# Substitutions in a minibinder against a bacterial ATPase

The target was a bacterial ATPase, or possibly one domain of it.

Target sequence: MNKETLKYIIQNFHEKGIPFLYERKLKLPLKTKKVIAVIGIRRSGKTYLLFQTIKELMANNVPMDRIIYINFEDDRLFPVQLQSMDHILNAYYEIYPENLTAPKYIFLDEIQHIKNWEKYVRRILDTENITIYITGSSSALITQKISTALRGRVIHYEVFPLSFQEILQIKTFR

Starting binder sequence: MSEEEMLRLIEKLERIQYARNREIVRVAREFGNEESLENAEKSKEEISEFFADAREEVERRFQ

Modelled complex:
């Protein structure tokens, strides 16, 4: 996972902004000392809840330069290793050195692709002025190992399809 | 897709969602995580409502 590639991804997200989305009734907290874990069947449903949350942050006067969004299914990041996860905040601080102590919001989408990701998440939870959102499979996010590693500082949210039409699009059943 | 095939798909998805919900409850109880327990209870109600609506939609399509 290359730091220069991470800078491109972070900056590109800031430039492109949030795509159109249908608002869910479910709302994630905007302030917490706990990791917010979003669990769901469909990648698009989980990702869109993160985008909804980013829109809510901006509506509450959080500038986009405080938002860090990384999708670990992005093959430009491969190979992904735990020791290269430090490149995420290093890349971010090279773009925005003024934000070192400012409140930041990090969105780690499909985090199950990183072996031992919970060690990084725990460290930044403890050391950074940061609110952490993660998504992934239920097997990756709701284990005893993960809860132990985070010392129970995780809040789980479940996402499921919004409509019958979305059910028909789920490839795992077709 | 036949009505029977759609209902089987809905049933399978519902079972998966409830199984996930139960696992969240199990872990949240182990760690005394009241926020996740509250979220899981709300989700359980939403799962029930969503899949009831999905079955009604199938019925409307295959009258």
């Amino acid at each position: 996972m290359n730091k220069e590639t991470l800078k491109y991804i972070i900056q590109n997200f800031h430039e492109k902004g949030i795509p159109f989305l249908y608002e869910r009734k479910l709302k994630l907290p905007l302030k917490t000392k706990k990791v917010i874990a979003v669990i769901g069947i469909r990648r698009s449903g989980k990702t869109y809840l993160l985008f909804q949350t980013i829109k809510e942050l901006m509506a509450n006067n959080v500038p986009m330069d405080r938002i860090i969004y990384i999708n670990f299914e992005d093959d430009r990041l491969f190979p992904v290793q735990l020791q290269s996860m430090d490149h995420i905040l290093n890349a971010y601080y090279e773009i925005y050195p003024e934000n070192l102590t400012a409140p930041k919001y990090i969105f780690l989408d499909e985090i199950q692709h990183i072996k031992n990701w919970e060690k990084y998440v725990r460290r930044i939870l403890d050391t950074e002025n940061i609110t952490i959102y993660i998504t992934g499979s239920s097997s990756a996010l709701i284990t005893q190992k993960i809860s132990t590693a985070l010392r129970g500082r995780v809040i789980h949210y479940e996402v499921f399809p919004l409509s019958f039409q979305e059910i028909l699009q789920i490839k795992t059943f077709r | 897709m036949s009505e029977e095939e759609m209902l089987r798909l809905i049933e399978k998805l519902e079972r998966i969602q409830y199984a996930r919900n139960r696992e969240i409850v199990r872990v949240a109880r182990e760690f005394g995580n009241e926020e996740s327990l509250e979220n899981a209870e709300k989700s359980k109600e939403e799962i029930s409502e969503f899949f009831a609506d999905a079955r009604e939609e199938v019925e409307r399509r295959f009258q």

Nothing was measured in the laboratory: every structure and every effect described here was a computed prediction.

## S36V

S36V was flagged as a predicted loss of affinity. In the parent, meaning the best design so far, S36 on helix 2 hydrogen-bonded to both the backbone and the side chain of target H156. The mutant could not be placed reliably on the target. Valine has no hydroxyl to make those bonds, which probably explained the loss, and serine was kept.

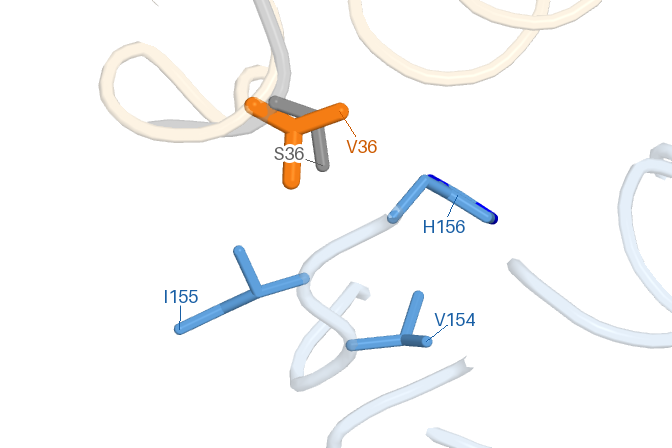
S36V overlaid on the parent's pose near target V154, I155 and H156, with the old side chain gray, the new one orange and target residues blue. Throughout, dashed lines are the polar contacts of just the one model drawn; the text goes by what most predictions agree on, which may be fewer bonds.

## F31R, F51H and R61N

With F31R, F51H and R61N applied, predicted binding went down. Binder F31 on helix 1 had rested against target S147 and T148. On helix 2, F51 had grazed target I167, and R61 had lain against target F164. Replacing two phenyl rings with polar groups may have cost packing, but the mutant's position was too uncertain to tell. The set was dropped.

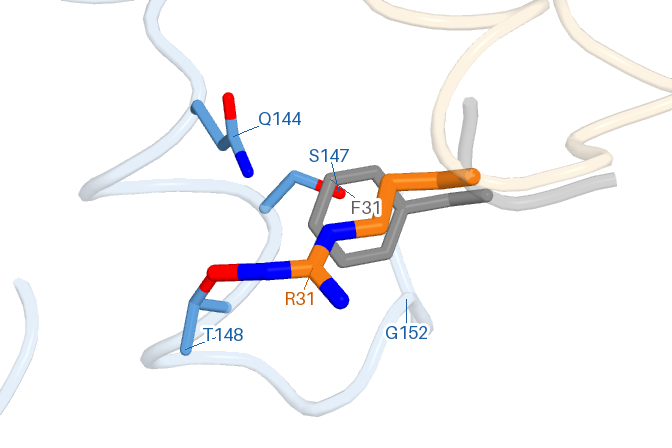
F31R beside target Q144, S147, T148 and G152.

## S43Y and A54L

When S43Y and A54L entered helix 2, modelled binding declined. Binder S43 had hydrogen-bonded to target E158, while A54 had brushed target F164 and I167. Both replacements were bulkier, so crowding at either site was plausible, although no dependable arrangement of the complex emerged. Neither was kept.

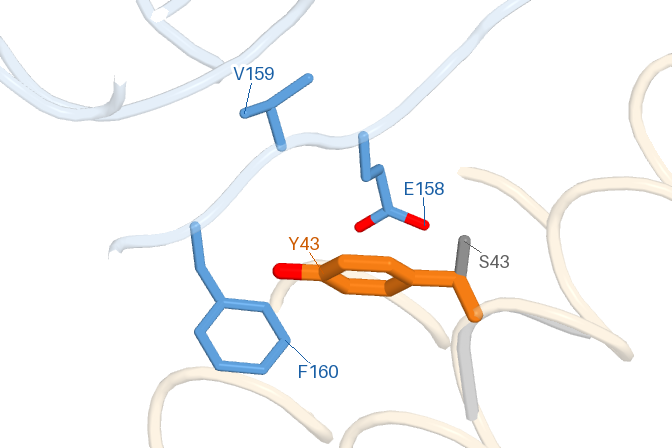
S43Y beside target E158, V159 and F160.

## I16V

Once the binder acquired I16V, the complex was predicted to be about as stable as before. On helix 1, I16 had leaned on target F173, whereas valine, one carbon smaller, found no lasting partner. That contact appeared to contribute little, and the parent stayed unchanged.

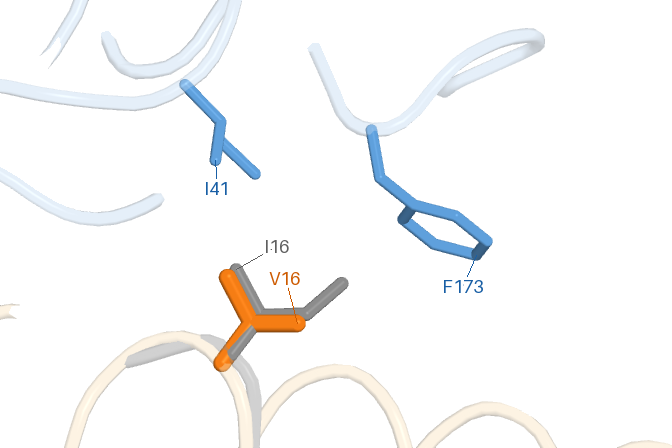
I16V with target I41 and F173.

## L9V, R20K and R61L

The L9V, R20K and R61L mutant's predicted engagement with the target remained steady. Binder position 9, on helix 1, traded packing against target I167 for a glancing touch on target L168. Binder K20 kept arginine's contact with target S138, but positions 20 and 24 both lost target I39, and position 61 lost target F164. These contacts seemed dispensable, unless opposing effects cancelled. The parent was retained.

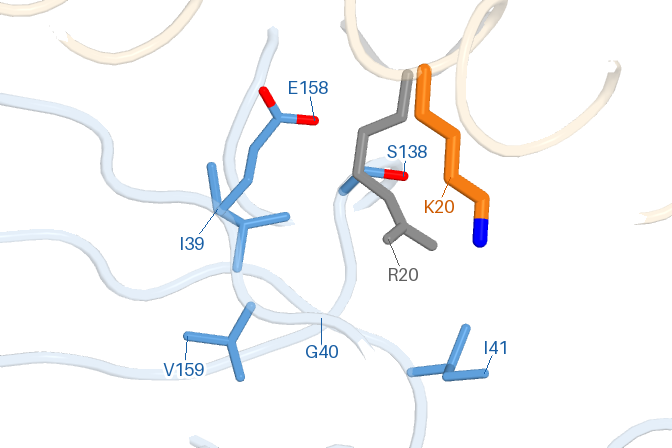
R20K with target I39, I41, S138 and E158.

## R20T

Introducing R20T raised predicted binding greatly. Arginine on helix 1 had lain against target I39 and S138; threonine lay against target S138 and E158. Since lysine had brought no evident gain, the inference was that this partly hydrophobic site suited a short, neutral side chain better than a long, flexible, positive one. This mutant became the parent.

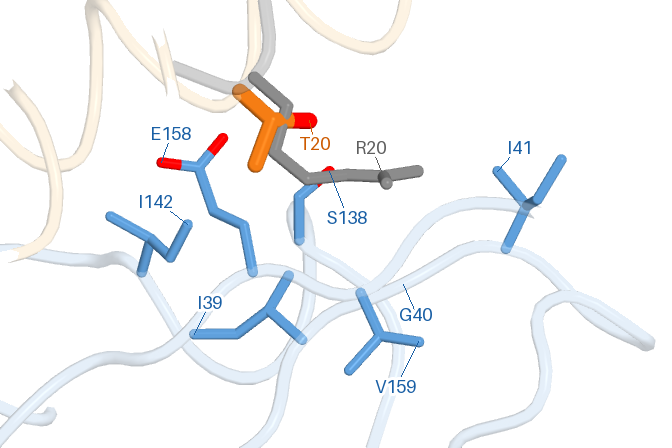
R20T among target I39, I41, S138, I142 and E158.

## I24L, F50Y and E57A

Together, I24L, F50Y and E57A registered a predicted gain in affinity. On helix 1, L24 kept isoleucine's contacts with target I142, H156 and E158, though not I39. On helix 2, Y50 covered less of the target than phenylalanine had, but retained target F160 and P161 and added a hydrogen bond to the latter's backbone. Binder position 57 let go of target F164, and binder L9 and L13 lost target I167.

The new hydrogen bond may have outweighed the lost packing, but no substitution was tested alone. All three were carried forward.

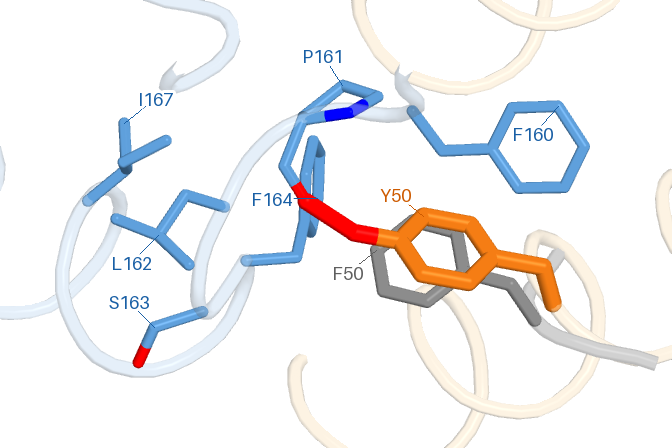
F50Y beside target F160, P161, L162, S163 and I167.

## E46Y

With E46Y applied to helix 2, computed binding went down. Glutamate and tyrosine both rested on target F160, so the local contacts offered no explanation. Farther away, binder M6 lost target L168, binder T20 lost target S138, and binder E30 lost its hydrogen bond to target Q144. The larger ring may have shifted the whole binder, and it was not kept.

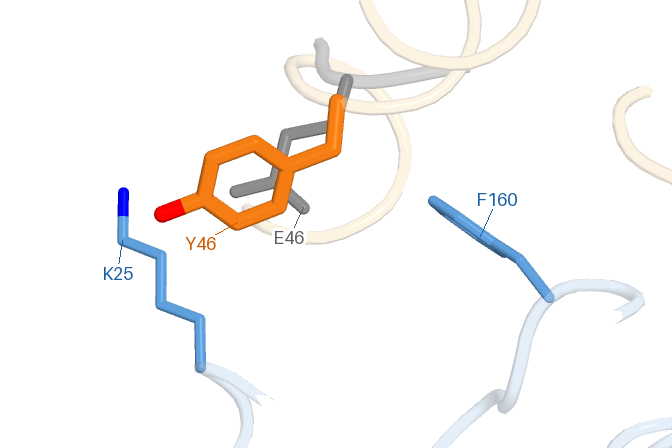
E46Y with target K25 and F160.

## E30Q and R61Q

When E30Q and R61Q were introduced into the parent, predicted binding held steady. On helix 1, Q30 preserved glutamate's packing and hydrogen bond with target Q144, suggesting that this contact needed no charge. Binder Q61 reached target F164, which R61 no longer held, and binder L13 gained target P161, without evident benefit. The parent stood.

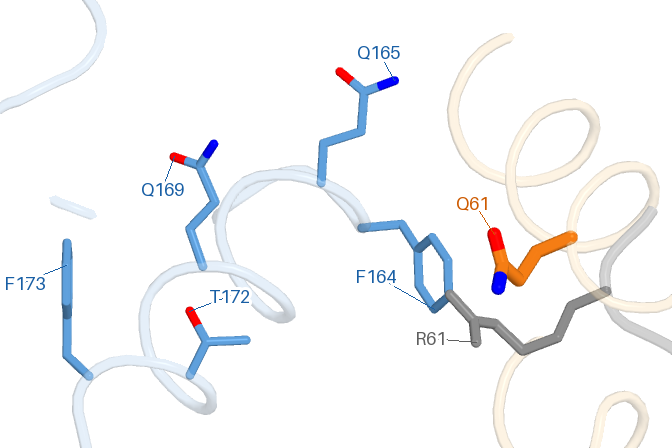
R61Q with target F164, Q165, Q169, T172 and F173.

## T20R and F31L

Once the binder acquired T20R and F31L, the modelled complex was far less stable. Binder position 20 moved from target S138 to I41, while L31 kept phenylalanine's contacts with target Q144 and S147. Among other shifts, binder Q17 lost target F160 and binder E30 lost its hydrogen bond to target Q144. Given the earlier result at position 20, arginine was the likelier cause. Both substitutions were discarded.

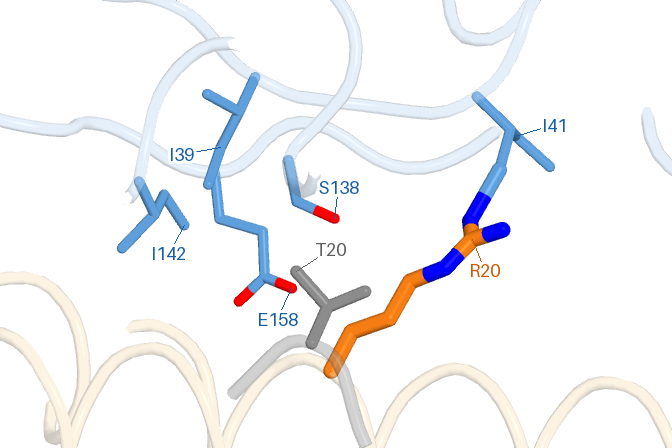
T20R among target I39, I41, S138, I142 and E158.

## T20R

With T20R alone, predicted engagement with the target faded sharply. Threonine had sat against target S138, whereas arginine only skimmed target G40, I41, S138 and E158; binder S43 also lost target F160. Arginine was thus sufficient for a large loss, presumably because it could not settle into a space that fitted threonine. T20 remained.

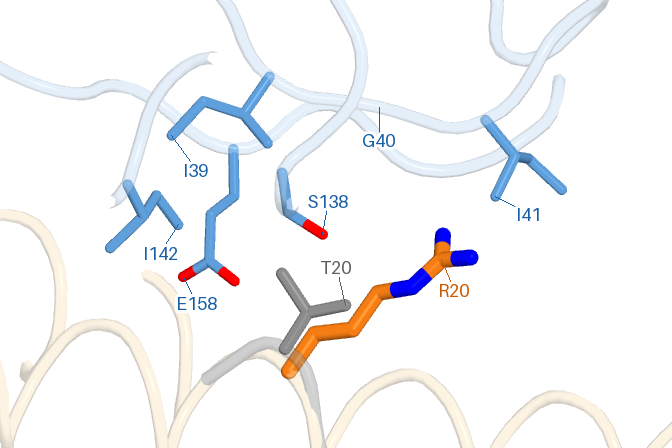
T20R near target G40, I41, S138 and E158.

## E35Q, Y50W and A54G

E35Q, Y50W and A54G, all on helix 2, were flagged as a large predicted loss of affinity. Binder Q35 still touched target I155 but lacked glutamate's salt bridge to target K34. Binder W50 kept the hydrogen bond to target P161 and spread onto target L162, F164 and I167, while G54 retained little of alanine's contact with target F164. The missing charge, the larger ring and glycine's tendency to weaken helices could each have contributed. None was adopted.

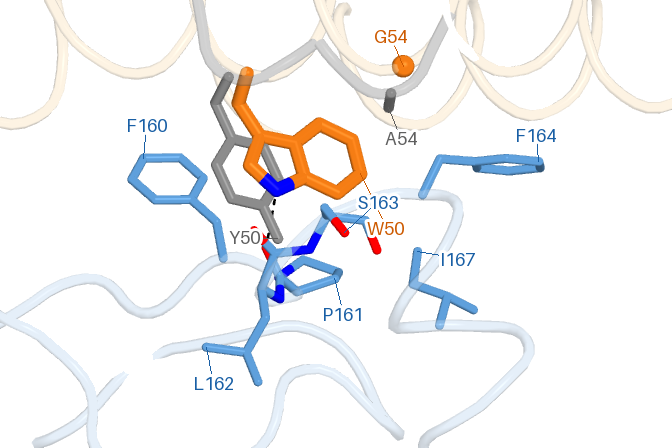
Y50W and A54G beside target F160, P161, L162, F164 and I167.

## E30Y, A40G and A54R

With E30Y, A40G and A54R applied, predicted binding went down steeply. Binder E30 had hydrogen-bonded to target Q144; on helix 2, A40 had grazed target E158 and A54 had sat against target F164. No trustworthy placement was found for the mutant, leaving a lost hydrogen bond, a loosened helix and a crowded arginine as conjectures. The parent was retained.

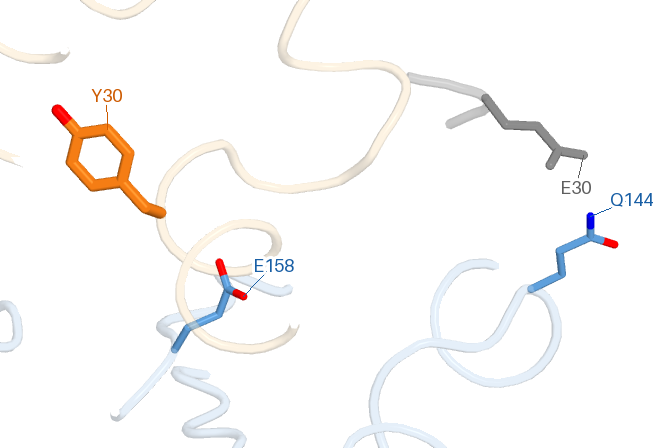
E30Y overlaid on the parent's pose, with target Q144 and E158.

## L24T

When L24T was introduced into helix 1, modelled binding declined severely. Leucine had nestled against target I142, H156 and E158. Threonine made a hydrogen bond to target E158 but gave up all that packing. Since isoleucine had also filled this site, it appeared to need hydrophobic bulk, for which a polar bond was a poor exchange. L24 was kept.

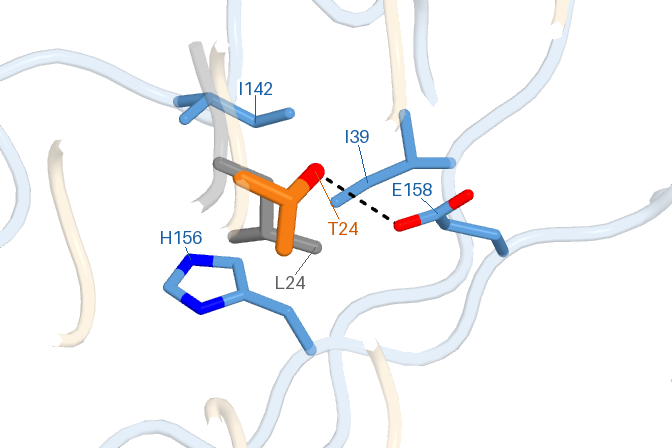
L24T among target I39, I142, H156 and E158.

## L13W and S43T

Once the binder acquired L13W and S43T, the complex was predicted to be more stable. On helix 1, L13 had scarcely reached target I41, whereas tryptophan lay against both target I41 and P161. On helix 2, position 43 shifted from target F160 to E158. Binder I16 also gained target I41, and binder F51 gained target F160.

The broad indole ring plausibly covered hydrophobic surface beyond leucine's reach, although its share could not be separated from threonine's. Both substitutions passed into the new parent.

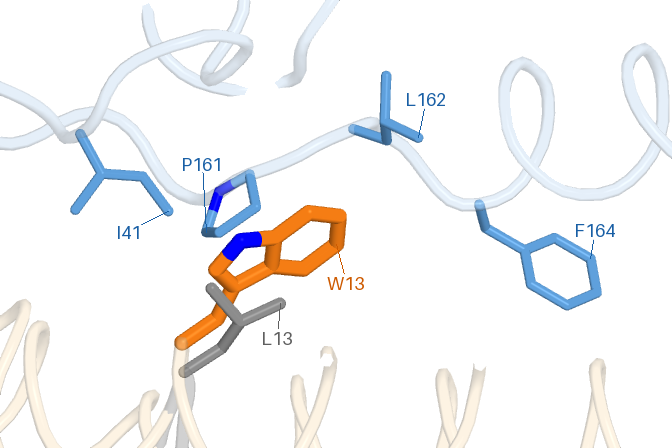
L13W beside target I41, P161, L162 and F164.

## Y50W

The Y50W mutant's computed engagement with the target fell far below the parent's. In this parent, Y50 hydrogen-bonded to the backbone of both target P161 and L162. Tryptophan reached target I167 but lost the bond to L162. Elsewhere, binder W13 gained target I167 and I170, binder I16 moved from target I41 to F173, and binder N21 and E46 lost packing against target E158 and F160, respectively.

A tyrosine hydroxyl can both donate and accept hydrogen bonds, whereas an indole NH only donates. That difference, along with the added bulk, may have unsettled the fit. Y50 stayed.

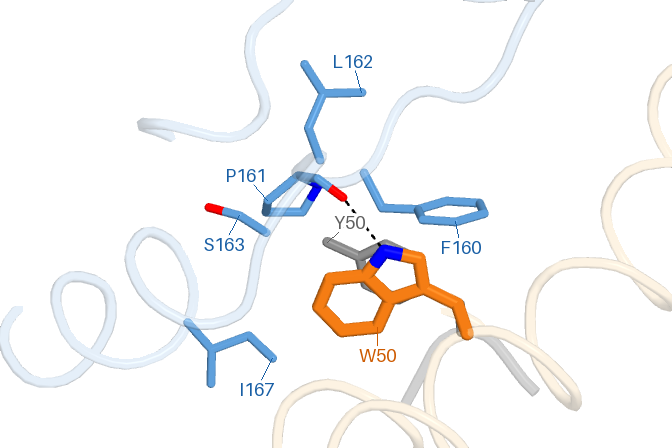
Y50W beside target F160, P161, L162, S163 and I167.

## E30M, E35K and E46V

Introducing E30M, E35K and E46V lowered predicted binding. The three positions still touched target Q144, I155 and F160, respectively, but the hydrogen bond to target Q144 and the salt bridge to target K34 disappeared. Binder K35 also put a positive charge near that target lysine. Poorer polar pairing was a reasonable explanation, though no single substitution could be blamed, and the set was dropped.

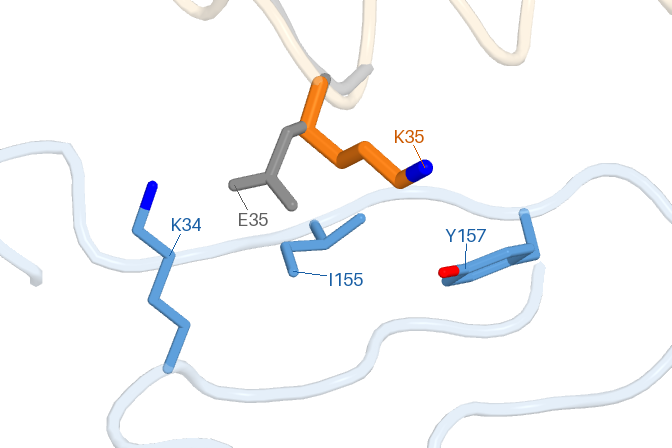
E35K beside target K34, I155 and Y157.

## N33L and I47M

N33L and I47M registered essentially no change in predicted affinity. In the loop between the binder's helices, position 33 exchanged a hydrogen bond to the backbone of target V154 for packing against target G152. On helix 2, M47 rested on target F160 as isoleucine had. The new loop contact may have offset the lost bond, and the parent was retained.

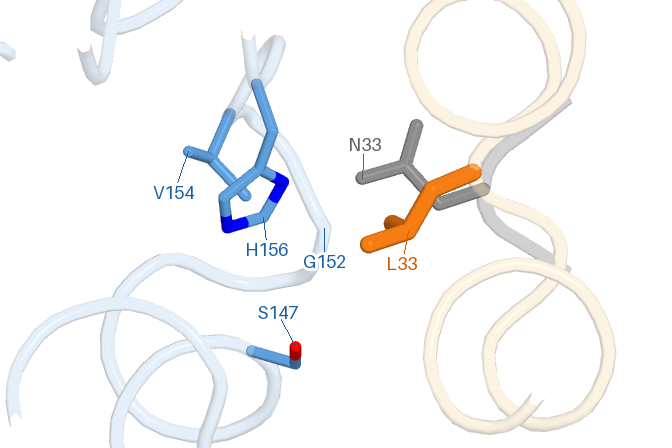
N33L with target S147, G152, V154 and H156.

## The resulting design

The best design carried L13W, R20T, I24L, S43T, F50Y and E57A. It was predicted to bind far better than the starting binder, and its interface was modelled with confidence.

Final binder sequence: MSEEEMLRLIEKWERIQYATNRELVRVAREFGNEESLENAEKTKEEISEYFADAREAVERRFQ

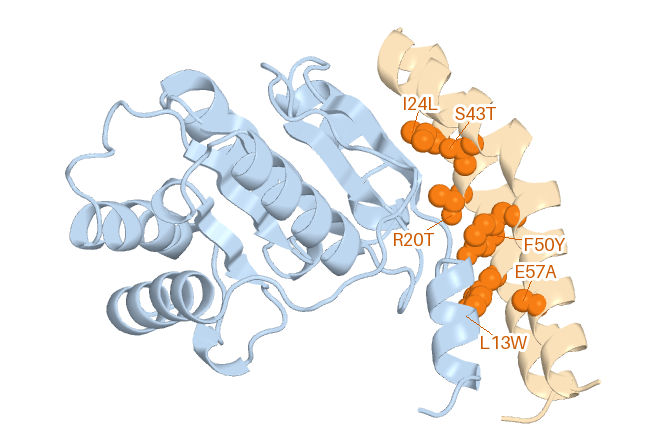
The whole final complex, with the target pale blue, the binder pale orange and the side chains that differ from the start as orange spheres.

## What this target wants from a binder

On binder helix 1, the predictions most clearly favored a compact, neutral threonine at position 20, against target S138, and a hydrophobic side chain such as leucine at 24, against target I142, H156 and E158. Tryptophan at 13, spanning target I41 and P161, was favored jointly with threonine at 43 on helix 2.

Along helix 2, they favored serine at 36, hydrogen-bonding to target H156, and tyrosine at 50, combining packing against target F160 and P161 with bonds to the target backbone. Glutamate at 35, paired with target K34, and a hydrogen-bonding residue at 30 on helix 1, facing target Q144, also appeared useful, though that evidence came only from combined substitutions. Binder positions 16, 33, 47 and 61 tolerated some variation.

The predictions argued against arginine at binder position 20, threonine at 24, valine at 36, tyrosine at 46 and tryptophan at 50. Extra contact with the target from F164 onward brought no consistent benefit. Overall, they favored side chains matched in size and polarity to the target's strand from V154 to V159 and the loops nearby.